Mutating a minibinder against an amidohydrolase

The target was an amidohydrolase from Alphaproteobacteria, possibly a single domain of the full protein.

Target sequence: MRNANAIDAHVHIWDAQRRDDILICDAHPELNDRATSDALSAHLTGSRFSRAILVQSAPDNAHSDWLIEHTARLSTIAGVVAWIDPTANDALDRAECLIAQPRVCGVRLMLNRMTTPAQLLAVRPMAVLSLLAKNDVTIELLALSAQLDFAYDLAGAISGKIVVDHCGLPPQNAMADQIWRDRLQKLATRPNVATKLSGLIEPYAMMPPDHTLFAVMDFVLAQFGTDRLMAASNFPVVQLTAPEQTWEASLASWVQAHGFSPPEQASLWHNCAATWYPRTKQNVKLESPEND

Starting minibinder: DDLDDLDDLDDEQREAYFDLKALLEDADELDDEDLFKAIVIRFLEAFKEDFEALDFRVFAEYMANMPNRSEALEELIRILAYLRRRRRRRRR

Predicted structure:
């Protein structure tokens, strides 16, 4: 990785005392004390990452507005991925509001919480997503394995950058799951789709062995290549299975075992995230005049 | 609902806009799906600055298969009107 320039492409914070975040606070109450901005700062200090992309954890505007405001002065936040409902009557106005905020580097569609994701293929939602993409706001998808064929369809309809979270949420024993493998392989044929190396241990009660993880990561690498894969922790949700440092160590071991070239390593740890969230490049320049 | 100032359109934009408006009258009854898609694609191309992140062929196919095509065309016109008003405000 390039001289402490590594970007953690996927972290969360929330505030257990804000009722706007009720769904995440109730789902995993053991994480509430570990999802603060102080806890995130400690995570970054203890990792190889110097900055992070902060992703919404609740499907509402108030949580996303809080993320943007609460972290406005935190130099370690490379950008915020906000929530949007593209089907809402005011979705165009909301998209313009988010576009006007340079720290918003993306929006996330939580497909896993939608009954009928196909409604996103209507005129207004598509226009909302097109407007965001035109303005360098990346479209991020939280899709179940079963929804990867919808992600493929959406990526064909939008020419802007799309990031699919967590390799499409592979189940336990993912290499035995032909549906996940086939759908991910098909998704990766879309050149405007990248994904995050994260969320791979959360399906397990205990840290899986390296050979299991490496097989999954090798498969994902074969589909996307290093230019469309970015390192991420999924802090603090990764802690449901193991400390984030344990996951980071496994990821680093996989990188070392593969013998990636220095440019390939720079891509995995930094350049892919910067490319696929282009607004994070401006935020780096505002904080530090470092050049790539 | 309609564009505020048609005089701001170039010749290609005016033709594409009026062809889309004419299509609107018969959109739900039109048998010729290829004609419907061609008119939508020409409209998107004429206003590509506002729609450039859409795949025009894929989007036109989705519109052709919607249960209420006239409503979809009206919505497309409203969106264009919104986006053009936003660009004028930003230039000031």
């Amino acid at each position: 990785m390039r001289n402490a320039n590594a970007i953690d492409a996927h972290v969360h914070i929330w505030d257990a005392q804000r009722r706007d975040d009720i769904l995440i606070c109730d789902a995993h109450p053991e994480l509430n004390d570990r999802a603060t901005s102080d806890a995130l700062s400690a995570h970054l200090t203890g990792s190889r990452f110097s900055r992070a992309i902060l992703v919404q954890s609740a499907p509402d505007n108030a949580h996303s507005d809080w993320l943007i405001e609460h972290t406005a002065r935190l130099s370690t936040i490379a950008g915020v991925v906000a929530w949007i409902d593209p089907t809402a009557n005011d979705a165009l106005d909301r998209a313009e509001c988010l576009i006007a905020q340079p720290r918003v580097c993306g929006v996330r569609l939580m497909l896993n919480r939608m009954t009928t994701p196909a409604q996103l293929l209507a005129v207004r939602p598509m226009a909302v997503l097109s407007l965001l993409a035109k303005n360098d706001v990346t479209i991020e998808l939280l899709a179940l394995s079963a929804q990867l064929d919808f992600a493929y369809d959406l990526a064909g309809a939008i020419s802007g950058k799309i990031v699919v979270d967590h390799c499409g949420l592979p189940p336990q024993n993912a290499m035995a799951d032909q549906i996940w493998r086939d759908r991910l392989q098909k998704l990766a044929t879309r050149p405007n789709v990248a994904t995050k190396l994260s969320g791979l241990i959360e399906p397990y009660a205990m840290m899986p062995p390296d050979h299991t993880l490496f097989a999954v990561m090798d498969f994902v690498l074969a589909q996307f290549g290093t230019d469309r894969l970015m390192a991420a922790s999924n802090f603090p949700v990764v802690q449901l299975t193991a400390p984030e440092q344990t996951w980071e160590a496994s990821l680093a071991s996989w990188v070392q075992a593969h013998g990636f070239s220095p440019p390939e390593q720079a891509s995995l740890w930094h350049n892919c995230a910067a490319t696929w969230y282009p607004r994070t490049k401006q935020n780096v320049k505002l904080e530090s005049p470092e050049n790539d | 609902d309609d564009l505020d100032d048609l005089d701001d359109l170039d010749d290609e934009q005016r033709e594409a806009y009026f062809d889309l408006k004419a299509l609107l009258e018969d959109a739900d009854e039109l048998d010729d799906e290829d004609l419907f898609k061609a008119i939508v694609i020409r409209f998107l191309e004429a206003f590509k600055e506002d729609f450039e992140a859409l795949d025009f062929r894929v989007f036109a196919e989705y519109m052709a298969n919607m249960p209420n095509r006239s409503e979809a065309l009206e919505e497309l016109i409203r969106i264009l009107a919104y986006l053009r008003r936003r660009r004028r405000r930003r230039r000031r």

All structures and binding effects here were predicted by computer, and none was measured in the lab.

The first round tried M66→I in a binder loop, where the methionine rested against the target's A122 and V123. Relative to the reference (the best design so far, here the starting one), the mutation made the predicted interaction much weaker. Isoleucine kept no stable contact, although the binder's Y62 now reached A122. The shorter, branched side chain probably lacked methionine's reach.

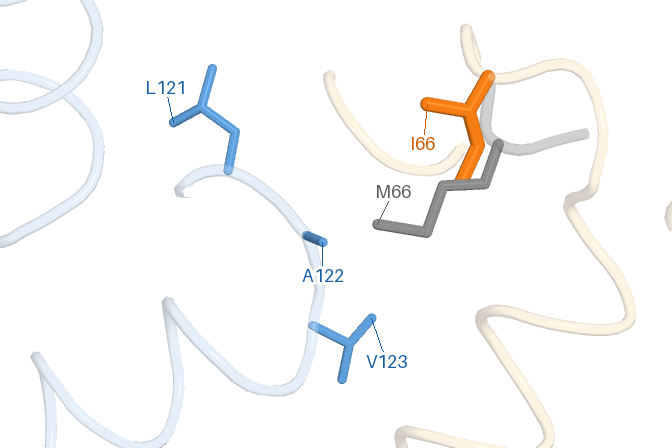
M66→I near target L121, A122 and V123, with the old side chain gray, the new one orange and target residues blue. Here and below, any dashes link polar atoms that lie close in one sampled model; some don't hold up in repeat predictions, and the text doesn't count them.

Next came F59→H in the binder's helix 4, where phenylalanine lay against the target's V123 and M126. Predicted binding deteriorated sharply, and the variant could not be placed reliably on the target. A smaller, polar ring was likely a poor partner for those greasy side chains.

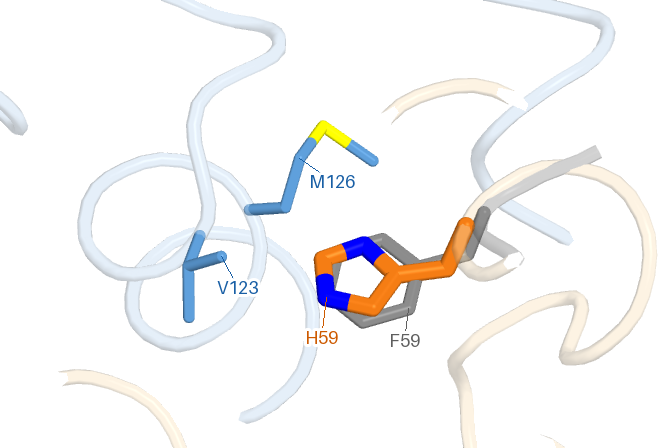
F59→H beside target V123 and M126.

F59→W replaced the same phenylalanine with a larger ring. Introduced into the binder, it lowered the modelled affinity. Tryptophan still touched both V123 and M126, so the contacts alone did not explain the drop. The spot may simply have suited phenylalanine's size and shape.

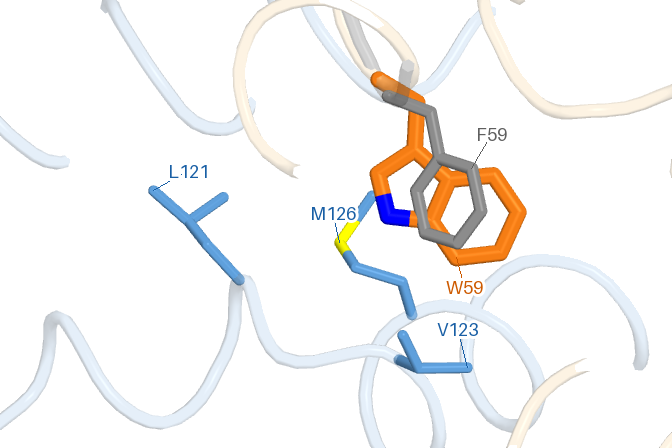
F59→W with target L121, V123 and M126.

The following round combined A53→P + D55→L + E75→V. The binder's A53 had touched target S130 and hydrogen-bonded to S159, D55 had shared a backbone hydrogen bond with target A157, and E75 had lain against target V123 and R124, forming a salt bridge with the arginine. Next to the reference, this variant was predicted to bind far worse, and its position on the target was uncertain. Proline has no backbone NH to donate and valine cannot form a salt bridge, but no single mutation could be blamed.

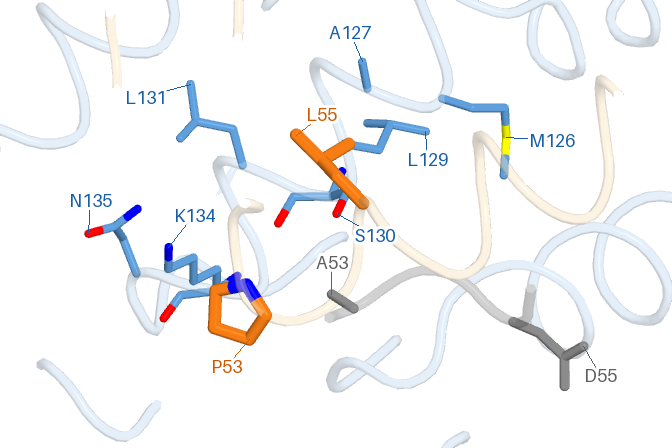
A53→P and D55→L, overlaid on the earlier design's pose, near target M126, S130 and K134.

E52→A shortened a binder loop residue that leaned on the target's K134. The computed interaction grew stronger, and this variant became the reference. Alanine only grazed target S130 and S159, which hardly accounted for the gain. The glutamate had made no salt bridge with the lysine, so perhaps there was little to lose.

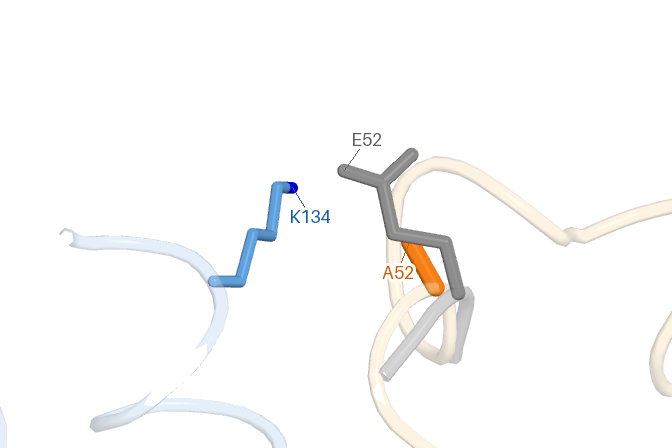
E52→A next to target K134.

Y62→H changed a helix 4 tyrosine that sat against the target's L121. Here the takeaway was that predicted binding deteriorated. Histidine still touched L121, but its smaller, more polar ring probably covered the leucine less well.

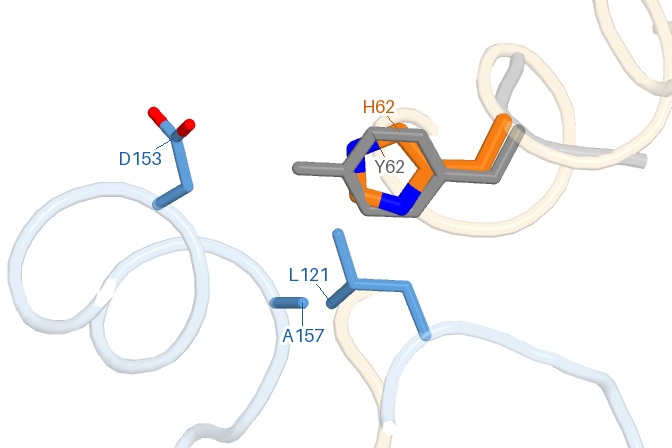
Y62→H with target L121, D153 and A157.

A53→G removed a methyl group from the binder's loop. In the reference, this alanine touched target S130 and A133 and used its backbone to hydrogen-bond with S130 and S159. The mutation improved the modelled affinity and was carried forward. Glycine kept backbone bonds to both serines, while binder L54 gained backbone bonds to both and D55 gained one to S159. Elsewhere, binder I79 lost its packing against target L92, as did Y82 against target D93. Glycine's flexibility plausibly let the loop settle into a better hydrogen-bonding shape.

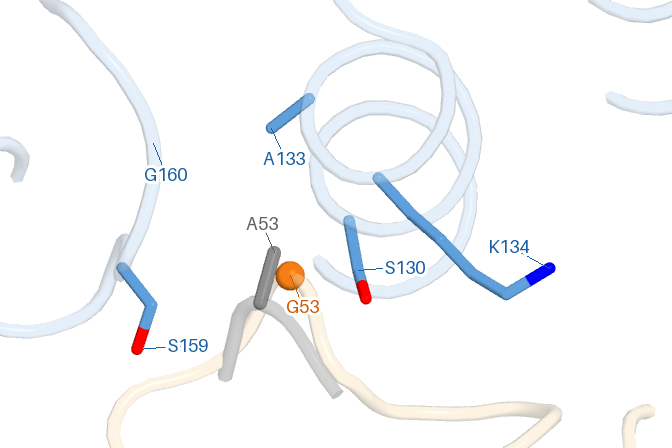
A53→G among target S130, A133, K134 and S159.

Y62→R returned to the binder's tyrosine, which by now touched target L121 and A157 and hydrogen-bonded to the backbone of D153. The variant was expected to bind much worse than the reference. Arginine retained only the L121 contact, and binder D55 lost its bond to target S159. Together with the histidine result, this suggested that the site favored a large aromatic ring, even with an aspartate nearby to attract a positive charge.

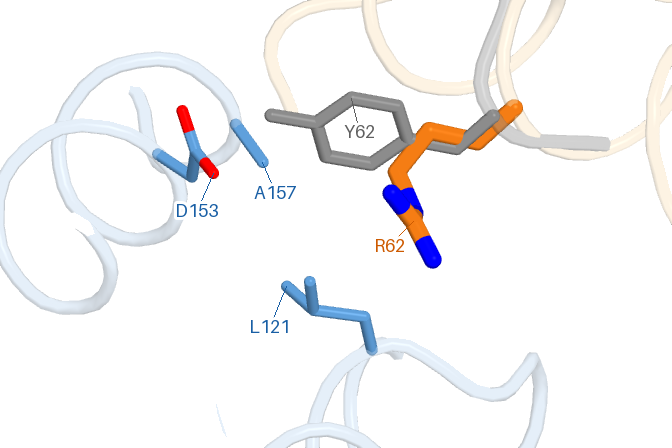
Y62→R with target L121, D153 and A157.

E49→D shortened a helix 3 residue whose backbone hydrogen-bonded to the target's K134. The predicted interaction was neither stronger nor weaker, and the reference kept its glutamate. Aspartate made the same bond, presumably because a backbone contact depends little on side-chain length.

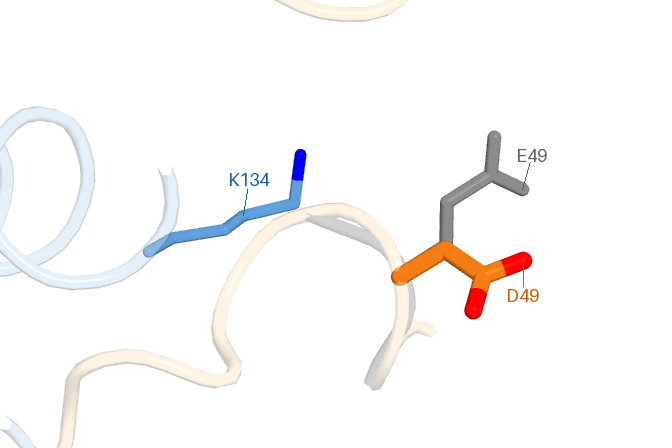
E49→D beside target K134.

L54→I swapped a binder loop leucine for its isomer. The leucine nestled against target M126 and S130, with backbone bonds to S130 and S159. Computed binding deteriorated badly. Isoleucine kept the packing and the S159 bond but lost the bond to S130. Also gone were the links from binder D55, V58 and R90 to target S159, G156 and E96, respectively. Branching right next to the backbone may have distorted the loop.

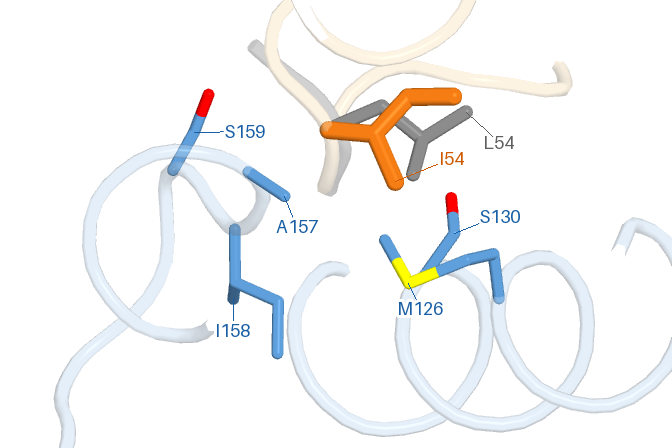
L54→I among target M126, S130, A157 and S159.

L54→T put a small polar residue in place of that same leucine. It severely compromised the predicted affinity, and no dependable binding pose emerged. Threonine branches where isoleucine does and offers the target's M126 less hydrophobic surface, so both shape and polarity probably counted against it.

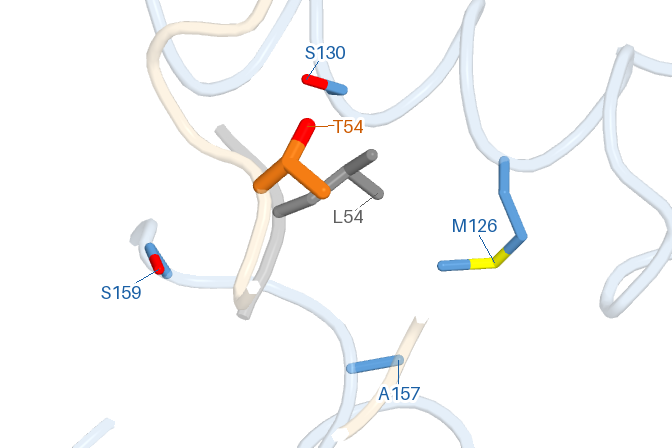
L54→T, overlaid on the earlier design's pose, near target M126, S130, A157 and S159.

Another round joined F51→Q + F59→V + L76→Q. The backbone of binder F51 had bonded to target S130, F59 had covered target V123 and M126, and L76 had also touched V123. Next to the reference, the variant was predicted to bind far worse, with no clear placement on the target. Stripping away so much hydrophobic bulk could have harmed the interface, the binder's fold or both, and the individual effects could not be separated.

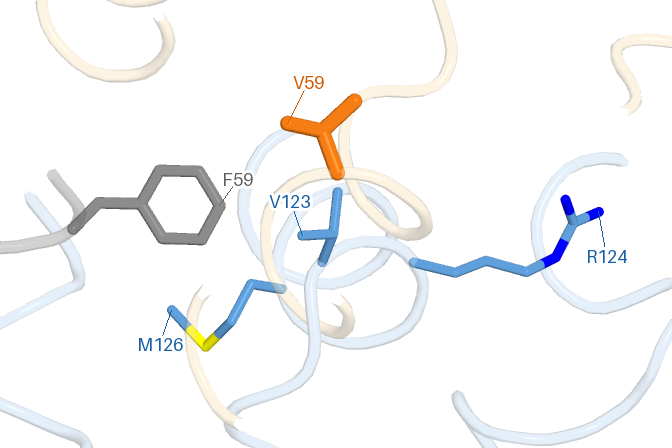
F59→V, overlaid on the earlier design's pose, near target V123, R124 and M126.

R90→Y replaced an arginine near the binder's C-terminus that formed a salt bridge with the target's E96. The modelled interaction stayed about as strong, and the mutation was not kept. Tyrosine made no lasting contact, which suggested that the bridge contributed little, as is common for exposed charge pairs.

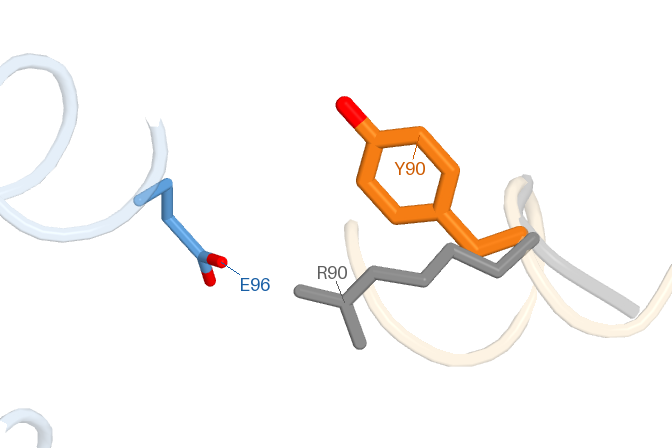
R90→Y near target E96.

Then came A27→P + D55→N + L83→F. Binder A27 had no regular contact with the target, D55 touched target A157 and made backbone bonds to it and S159, and L83 lay against target L131. Predicted binding improved, and the variant became the reference. P27 likewise made no stable contact. N55 kept the aspartate's interactions and added a hydrogen bond to the backbone of target G156, while F83 reached target L92 as well as L131. An amide that can donate a hydrogen bond and a broader hydrophobic side chain were both plausible contributors, but neither was tested alone.

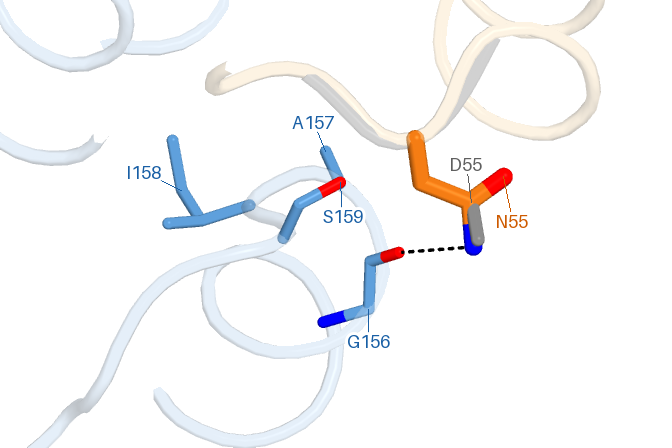
D55→N alongside target G156, A157, I158 and S159.

I79→V trimmed a helix 5 residue that touched the target's V123, R124 and A127. The computed affinity was essentially conserved, and the reference kept isoleucine. Valine gave up V123 but held the others. The loss may have been cheap because binder F59, M63, M66 and L76 also surrounded V123 in the reference.

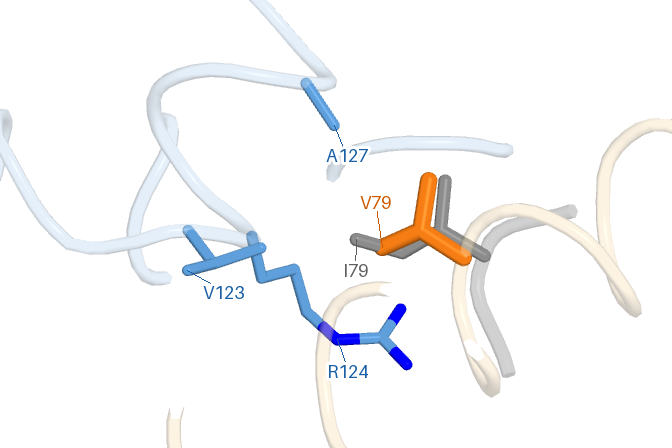
I79→V with target V123, R124 and A127.

V58→L enlarged a helix 4 residue that sat against the target's G156 and A157. The variant was predicted to bind worse than the reference. Leucine touched only G156, so the compact valine probably fitted better against these small residues.

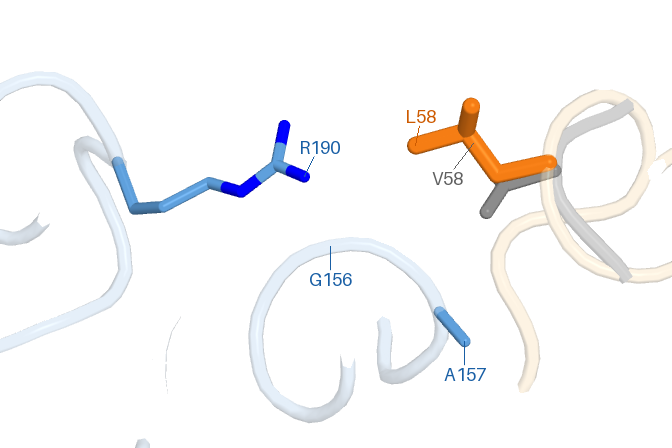
V58→L near target G156, A157 and R190.

The best design overall carried A27→P + E52→A + A53→G + D55→N + L83→F. It was predicted to bind far better than the starting minibinder, with a confidently modelled interface.

Final sequence: DDLDDLDDLDDEQREAYFDLKALLEDPDELDDEDLFKAIVIRFLEAFKEDFAGLNFRVFAEYMANMPNRSEALEELIRILAYFRRRRRRRRR

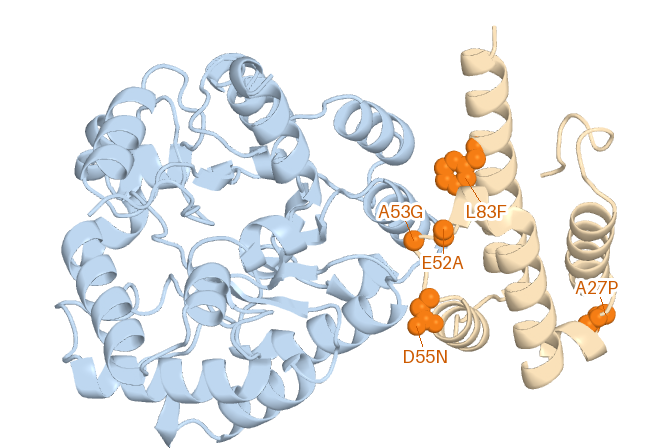
The final complex, with the target pale blue, the binder pale orange and side chains that differ from the start shown as orange spheres.

For this target, the predictions favor well-fitted hydrophobic side chains over its L121, A122, V123 and M126. On the binder, that means leucine at 54, phenylalanine at 59, tyrosine at 62 and a long, flexible methionine at 66, with a compact valine at 58 against target G156 and A157. They also favor a binder loop that hydrogen-bonds through its backbone to target S130, A157 and S159, with small residues at 52 and 53. Binder N55 and F83 belong to the best design, though their support comes only from a combined change.

Binder positions 49, 79 and 90 tolerated the substitutions tried. The predictions argue against branching next to the backbone at 54 or 66, a polar or oversized ring at 59, histidine or arginine at 62, and extra length at 58.